Target, an acyltransferase from Bacteroidota: MGLFITGQNIEIGNNVVVNRKVYLDGRIGITIKNNISISPEVYIVSMEHDPNDPMFATRGGVVTIDDNVWIGARAMILPGVHIGEGAVVAASAVVTKDVEPYQIVAGVPARPIGNRSRRVDYRCTYFPWFDTDIQR

Starting antibody Fv, with heavy (HC) and light (LC) chains each numbered sequentially: VH: EVQLVESGGGLVQPGGSLRLSCAASGFTDDDYYIHWVRQAPGKGLEWVAKISSVGPITYYADSVKGRFTISADTSKNTAYLQMNSLRAEDTAVYYCSRRDYSGPEYNVDYWGQGTLVTVSS VL: DIQMTQSPSSLSASVGDRVTITCRASQDIALWLAWYQQKPGKAPKLLIYSASLLASGVPSRFSGSRSGTDFTLTISSLQPEDFATYYCQQKYNQYRYTFGQGTKVEIK

Computed backbone of the complex, before any changes:
């Protein structure tokens, strides 16, 4: 079974590739716009428990992934994150903060490591052939 | 606990300049966003500018482009708003706002108390 | 810019009343809508983020909801300390945040 979904508040736009073993937790809300590639084993969660709350109260925040975003394998997108148009999330990154449009982020926690060098309003730059879109 | 304190407001003549400061304390993250928001007397809130602290990317409202410059000094945990060519319509209380990404809260911005800028002959 | 249109611009209500304030976005902003409370002489205080989530320390009488591009702030039982001006804000456009024009709530 390739895709795991929980919660009802998940909206997915057009031309979205969701690879195997992707986990989507839409209990608060996940909006995935258009022309997006989500690589295998990505976790996108809109809710989690607060480890610092004595009652382990749940907290959440909506997640939005804008047009033309690429998300690398095994990346984790935490609650309350807005991934801006044309952004790239490197493989295995843990995204705890909003990602600016056209930024490339990597690491744990994810930090900016560069920007795309061209405007991403062409559909061909967001097809699953990711090697054509990385310019550093 | 996190805190933001604005300073540098005052009375200035049209065409003059002021530099506002937003000093942060209690934040442990050096990768953050700072906003400036202003409120003219008796009016609503108006977003002015945004900066990311890393690789810095700046954004400005059309009403201030070319006249205002936002900057950040991460070594001092301070953001600045350099305001040039000031006009009467720039008269407002100026707030800074910053999110604490090191805490457990999501999408929550903290605000300073504001600093008043008065542009008058 | 994404315009945020609030209504009403002002209202008067009694303690205990249910108060509803609406905000309409000029385009889709998903759930990136915040509600702020501002008392005279004070900075705005966050009440609701992500359209419906209560900020820390905000009383449960406040709630937020979304229907398409229409967003609603509800105070289920108005209290004397709720006298304030309320603003919505969109955070969807990362280049330019915008606020609604505000709704002044007067008690009594």
């Amino acid at each position: 079974m390739g895709l795991f979904i929980t919660g009802q508040n998940i909206e997915i736009g057009n031309n979205v590739v969701v690879n195997r073993k992707v986990y989507l937790d839409g209990r608060i809300g996940i909006t995935i716009k258009n022309n997006i590639s989500i690589s295998p084993e990505v976790y996108i969660v809109s809710m989690e428990h607060d480890p610092n709350d004595p009652m382990f109260a749940t907290r959440g925040g909506v997640v939005t992934i804008d047009d033309n975003v690429w998300i690398g394998a095994r990346a984790m997108i935490l609650p309350g994150v807005h991934i801006g148009e044309g952004a790239v999330v490197a493989a295995s990154a843990v995204v705890t903060k909003d990602v600016e449009p056209y930024q490339i982020v990597a690491g744990v926690p994810a930090r900016p490591i560069g920007n795309r060098s061209r405007r991403v309003d062409y559909r061909c730059t967001y097809f699953p052939w990711f090697d054509t879109d990385i310019q550093r | 606990e996190v805190q933001l304190v604005e300073s540098g407001g005052g009375l200035v003549q049209p065409g003059g300049s002021l530099r506002l400061s937003c000093a942060a304390s209690g934040f442990t993250d050096d990768d953050y966003y700072i906003h400036w928001v202003r409120q003219a007397p008796g009016k609503g809130l108006e977003w002015v500018a945004k900066i990311s602290s890393v690789g810095p990317i700046t954004y400005y409202a059309d009403s201030v482009k070319g006249r205002f410059t936002i900057s950040a000094d991460t070594s001092k945990n301070t953001a600045y708003l350099q305001m040039n060519s000031l006009r009467a319509e720039d008269t407002a209380v100026y707030y800074c706002s910053r999110r604490d990404y090191s805490g457990p809260e999501y999408n929550v911005d903290y605000w300073g108390q504001g600093t008043l800028v008065t542009v008058s002959s | 810019d994404i315009q945020m249109t609030q209504s009403p611009s002002s209202l008067s209500a009694s303690v205990g009343d249910r108060v509803t304030i609406t905000c309409r976005a000029s385009q889709d902003i998903a759930l990136w809508l915040a509600w702020y409370q501002q008392k005279p002489g004070k900075a705005p205080k966050l009440l609701i983020y992500s359209a419906s989530l209560l900020a820390s320390g905000v009383p449960s009488r406040f709630s937020g909801s979304r229907s398409g591009t229409d967003f609603t702030l509800t105070i289920s039982s108005l209290q004397p300390e709720d006298f304030a001006t309320y603003y919505c804000q969109q955070k969807y456009n990362q280049y330019r945040y915008t606020f609604g024009q505000g709704t002044k709530v007067e008690i009594k």

The complexes described here are computer models, and every binding outcome is a prediction drawn from them, not a measurement.

## Step 1: LC Leu53

LC p.Leu53Gly removes a CDR-L2 side chain that rests against target Ile28. The predicted direction for binding is downward, so the starting design remains the parent sequence. The variant cannot be placed on the target with confidence, which leaves its contacts unknown. Loss of a hydrophobic contact is a plausible cause.

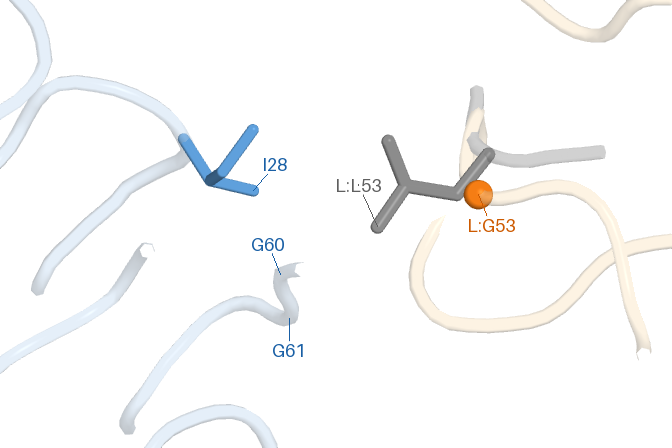
LC p.Leu53Gly near target Ile28, Gly60 and Gly61, with the old side chain in gray, the new residue in orange and target residues in blue. Each close-up shows one of several predicted models, with close polar atoms joined by dashes; the text follows the consensus of the predictions, so the two can differ.

## Step 2: LC Gln94

LC p.Gln94Met replaces a CDR-L3 glutamine that hydrogen-bonds to the side chain of target His82 and the backbone of His82 and Val99, while lying against His82 and Pro101. Given this mutation, predicted binding rises sharply, and the variant becomes the parent sequence.

Methionine gives up those hydrogen bonds and packs against target His82, Asp98 and Pro101. Elsewhere, LC Ser50 gains a hydrogen bond to the backbone of target Val62. A flexible nonpolar chain probably suits the histidine and proline rings better than an amide, which must shed water to be buried.

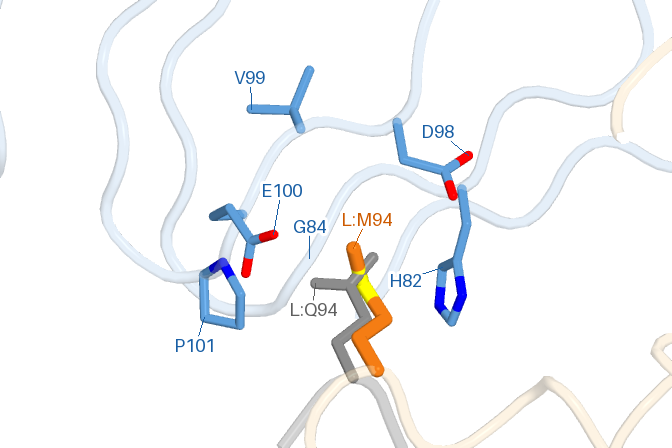
LC p.Gln94Met among target His82, Gly84, Asp98, Val99, Glu100 and Pro101.

## Step 3: HC Ser52 and LC Ala30

HC p.Ser52Asn alters a CDR-H2 residue that grazes target Glu100, and LC p.Ala30His a CDR-L1 residue that sits against target Thr31. In this variant the modeled interaction is strengthened, and both mutations are carried forward.

HC Asn52 brushes target Glu100, Gln103 and Pro112, while LC His30 keeps the Thr31 contact. LC Tyr95 gains a hydrogen bond to target Glu85, and HC Tyr59 loses one to Glu100. The larger side chains may fill the interface better, but neither can be credited separately.

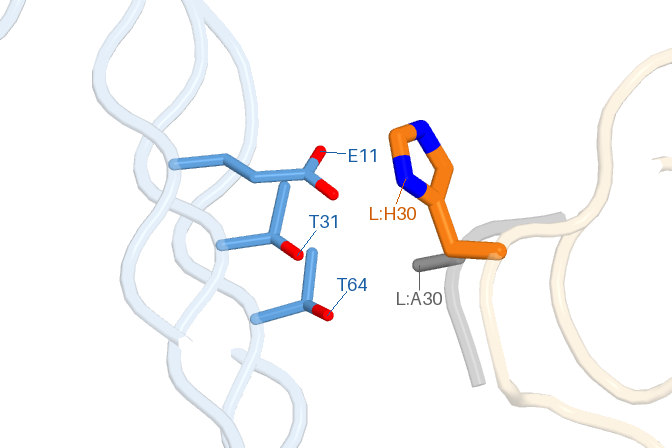
LC p.Ala30His beside target Glu11, Thr31 and Thr64.

## Step 4: LC Leu53

Here LC p.Leu53Gly is examined in the updated parent sequence, where the leucine still touches target Ile28. Predicted binding is diminished, and the leucine stays.

Glycine makes no lasting contact, and a salt bridge gained between LC Arg66 and target Glu11 does not compensate. The same result in both backgrounds suggests that covering Ile28 matters, although glycine may also loosen the loop.

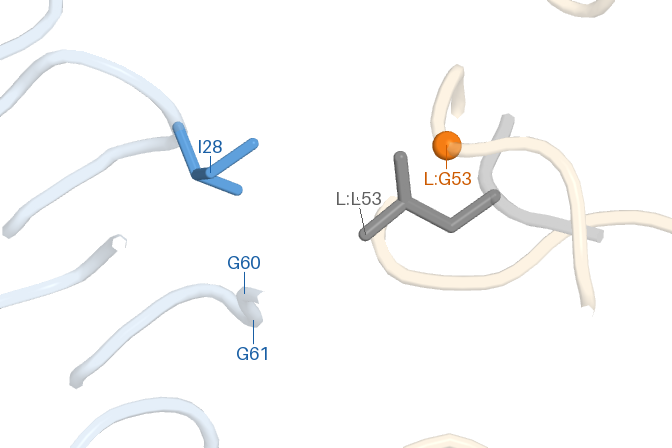
LC p.Leu53Gly with target Ile28, Gly60 and Gly61.

## Step 5: HC Tyr106

HC p.Tyr106Asp replaces a CDR-H3 tyrosine that both packs against and hydrogen-bonds to target Glu48 and Arg59. The predicted verdict is an impaired binder, and the parent sequence stands.

Aspartate only skims target Gly80, though HC Asp29 and HC Asp31 pick up contacts with target Lys97. It is probably too short to span the site as the ring does, and its charge is a poor match for Glu48.

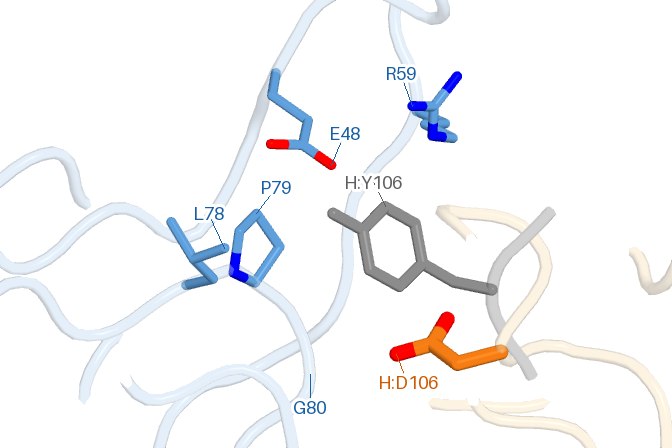
HC p.Tyr106Asp near target Glu48, Arg59, Leu78, Pro79 and Gly80.

## Step 6: LC Tyr49 and LC Ser50

LC p.Tyr49Gly removes a framework tyrosine that hydrogen-bonds to the backbone of target Gly60. LC p.Ser50Arg enlarges its CDR-L2 neighbor, which touches target Val62 and hydrogen-bonds to its backbone. Together they seem to leave predicted affinity far lower, and neither is kept.

No reliable binding arrangement emerges. Glycine cannot make the tyrosine's bond, and arginine may be too bulky so close to the target backbone, but either or both could be responsible.

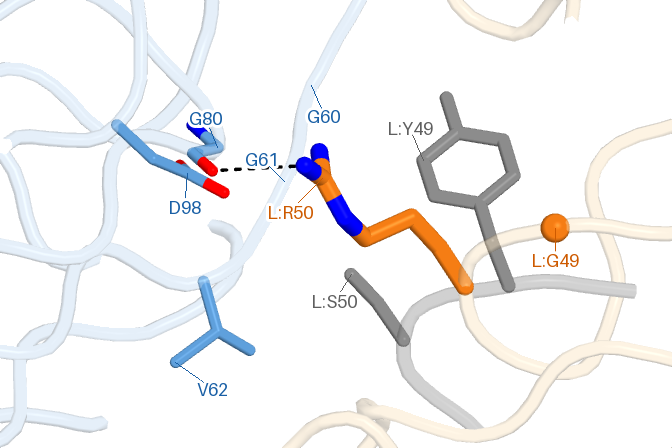
LC p.Ser50Arg and LC p.Tyr49Gly with target Gly60, Gly61, Val62, Gly80 and Asp98.

## Step 7: HC Tyr33 and LC Leu53

HC p.Tyr33Lys replaces a CDR-H1 ring that lies against target Asp98 and Glu100, hydrogen-bonding to the backbone of the former and the side chain of the latter. LC p.Leu53His changes the residue covering target Ile28. Predicted binding moves steeply downward, so the parent sequence is unchanged.

HC Lys33 keeps the backbone bond and forms a salt bridge with target Glu100, but no longer packs on Asp98. LC His53 still meets target Ile28. Other polar contacts appear, while LC Met94 loses target Pro101 and LC Tyr95 loses Glu85. Charge pairing may be a poor substitute for the ring's fit, or histidine may suit Ile28 less well; this step cannot distinguish them.

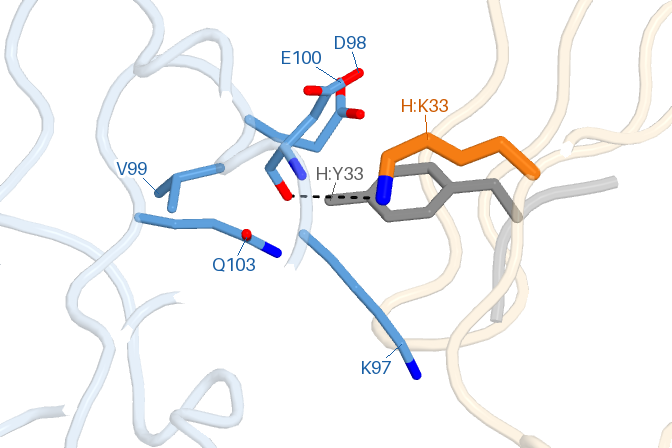
HC p.Tyr33Lys beside target Lys97, Asp98, Val99, Glu100 and Gln103.

## Step 8: LC Trp32

LC p.Trp32Asn shrinks a CDR-L1 residue that covers target Val62, Thr64, Val81 and His82 and hydrogen-bonds to Thr64. With this mutation predicted binding rises, giving a new parent sequence.

Asparagine trades that packing for hydrogen bonds to target Thr31 and Thr64. A compact amide seems to suit these hydroxyls better than a bulky indole. The gain comes even though HC Tyr33 and LC Tyr92 lose hydrogen bonds and LC Asp28 ends up near the like charge of target Glu11.

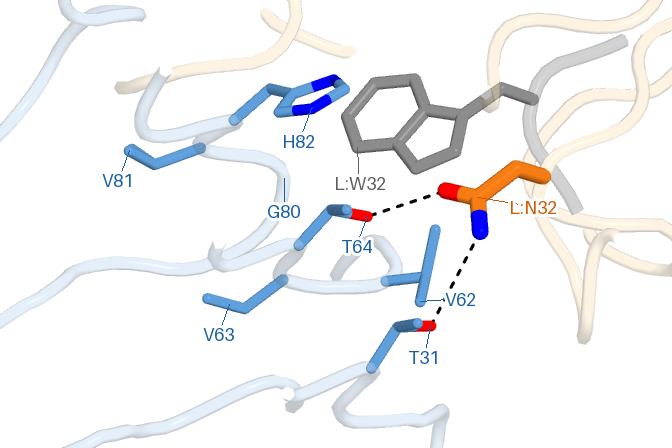
LC p.Trp32Asn among target Thr31, Val62, Val63, Thr64, Gly80, Val81 and His82.

## Step 9: HC Gly55 and HC Gly103

HC p.Gly55Ala in CDR-H2 and HC p.Gly103Tyr in CDR-H3 add side chains where neither glycine holds a contact. The variant's interaction with the target is predicted to strengthen, and both mutations join the parent sequence.

HC Tyr103 packs against target Pro51, and HC Ala55 lightly touches target Glu100 and Gln103. HC Tyr33 and HC Tyr59 regain hydrogen bonds to Glu100, while HC Lys50 loses its salt bridge there. Aromatic rings pack well on proline, and replacing glycines can stiffen loops, so both mutations may contribute.

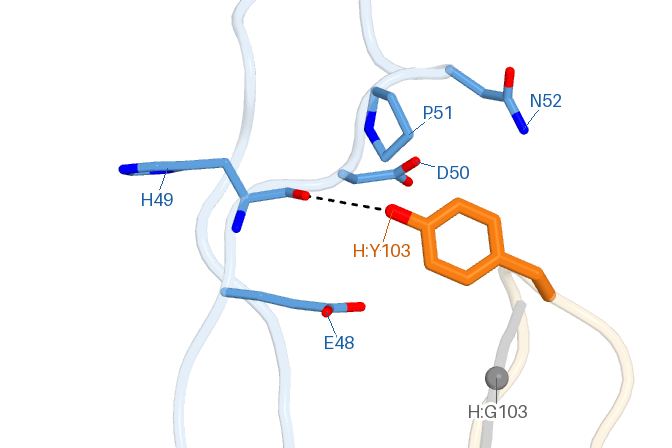
HC p.Gly103Tyr near target Glu48, His49, Asp50, Pro51 and Asn52, with the old binder overlaid on the new pose.

## Step 10: LC Ala55 and LC Arg96

This step examines LC p.Ala55Leu in CDR-L2 and LC p.Arg96His in CDR-L3, both at positions without steady target contact. The pair diminishes predicted binding and is dropped.

Neither new residue engages the target, but HC Pro104 loses its backbone hydrogen bond to target Arg59. Direct contacts do not explain the result; a shift in loop support is possible.

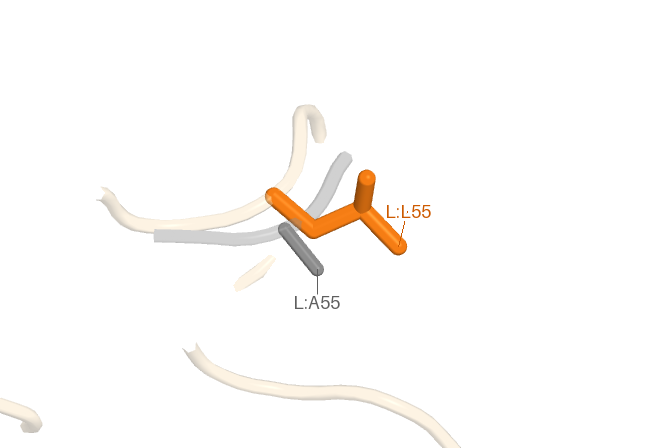
LC p.Ala55Leu, with no target residue close enough to be drawn.

## Step 11: HC Asn52

HC p.Asn52Ala trims a residue that now packs against target Glu100. The predicted verdict is a roughly equivalent binder, and the parent sequence keeps asparagine.

Alanine makes the same contact, and HC Tyr33 gains a hydrogen bond to the backbone of target Asp98. The amide appears dispensable in this background.

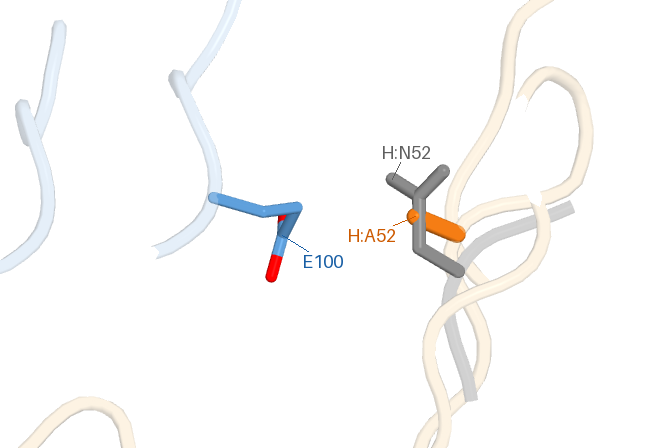
HC p.Asn52Ala beside target Glu100.

## Step 12: LC Asp28

LC p.Asp28Ile removes a CDR-L1 negative charge lying close to target Glu11. It would seem to leave predicted affinity lower, so aspartate is retained.

Isoleucine finds no stable partner. LC His30 and LC Asn32 lose their hydrogen bonds to target Thr31, with His30 bonding to Glu11 instead, and LC Leu31 leaves target Asn9. Disturbing the loop probably costs more than relieving the repulsion gains.

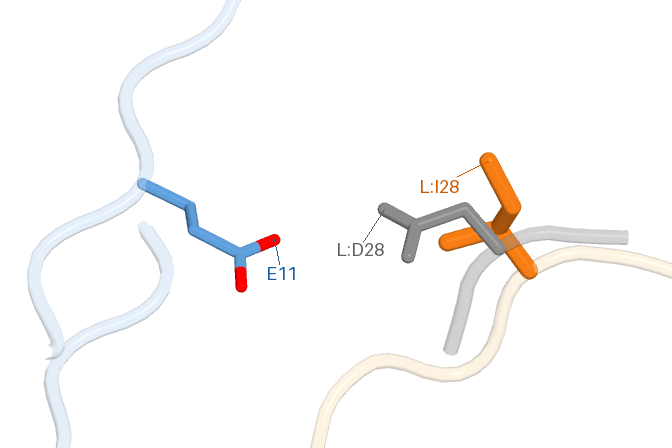
LC p.Asp28Ile near target Glu11.

## Step 13: HC Val54 and LC Ser52

HC p.Val54Tyr enlarges a CDR-H2 residue that just reaches target Pro112, and LC p.Ser52Ile changes a CDR-L2 residue with no persistent contact. Predicted binding moves in no clear direction, and neither is adopted.

HC Tyr54 packs on target Pro112, and LC Ile52 grazes target Ile28. New polar contacts form with target Lys97, Glu48 and Gly60, but HC Tyr106 stops packing on Glu48 and Arg59. The gains and losses may cancel.

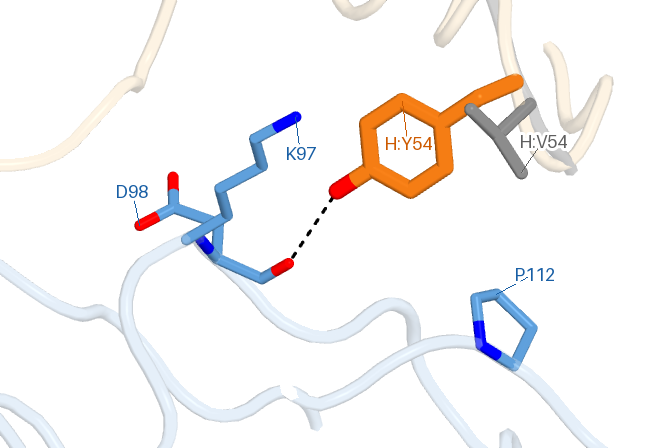
HC p.Val54Tyr with target Lys97, Asp98 and Pro112.

## Step 14: HC Tyr101 and LC Ala55

HC p.Tyr101Lys replaces a CDR-H3 tyrosine that lies against target Lys97 and hydrogen-bonds to Asp98. It comes with LC p.Ala55Leu, at a position clear of the target. Given both, predicted binding stays about level, and the parent sequence is retained.

HC Lys101 only brushes target Thr96 and Lys97, and LC Leu55 again makes no steady contact. A salt bridge from HC Asp31 to Lys97 and packing of HC Pro104 on target Arg59 may offset the lost ring. The tolerance of leucine here hints that LC p.Arg96His caused the decline in step 10, without proving it.

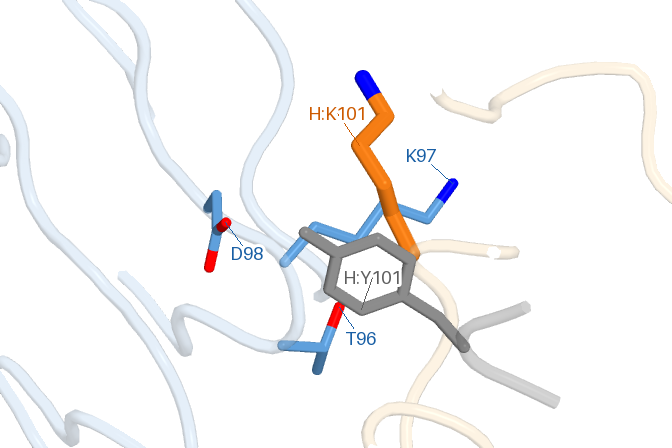
HC p.Tyr101Lys near target Thr96, Lys97 and Asp98.

## The resulting design and what the target favors

The best design is the parent sequence from step 9: VH: EVQLVESGGGLVQPGGSLRLSCAASGFTDDDYYIHWVRQAPGKGLEWVAKINSVAPITYYADSVKGRFTISADTSKNTAYLQMNSLRAEDTAVYYCSRRDYSYPEYNVDYWGQGTLVTVSS VL: DIQMTQSPSSLSASVGDRVTITCRASQDIHLNLAWYQQKPGKAPKLLIYSASLLASGVPSRFSGSRSGTDFTLTISSLQPEDFATYYCQQKYNMYRYTFGQGTKVEIK

It carries HC p.Ser52Asn, p.Gly55Ala and p.Gly103Tyr with LC p.Ala30His, p.Trp32Asn and p.Gln94Met. Its interface is modeled with confidence, and it is predicted to bind far better than the starting design.

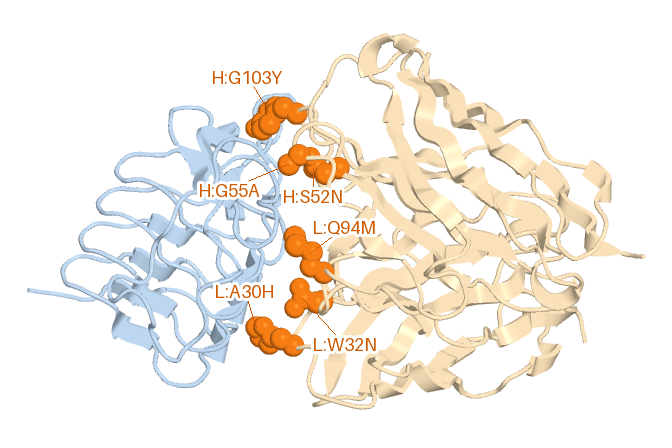
The whole final complex, with the target in pale blue, the binder in pale orange and side chains that differ from the start as orange spheres.

The predictions favor a flexible nonpolar side chain at LC 94 against target His82 and Pro101, and a compact hydrogen-bonding one at LC 32 for target Thr31 and Thr64. They also favor keeping leucine at LC 53 over target Ile28, tyrosine at HC 106 across target Glu48 and Arg59, and aspartate at LC 28, apparently for the sake of its loop.

Evidence from paired mutations is less certain. It supports tyrosine at HC 33 against target Asp98 and Glu100, tyrosine at HC 103 on target Pro51, histidine at LC 30 by target Thr31, and the LC Tyr49 and LC Ser50 bonds to the target backbone at Gly60 and Val62. HC 52, HC 54 and HC 101 look more permissive.

The models argue against stripping contact residues to glycine, putting charged residues in place of HC Tyr33 or HC Tyr106, and assuming that a residue away from the target, such as LC Arg96, is free to change.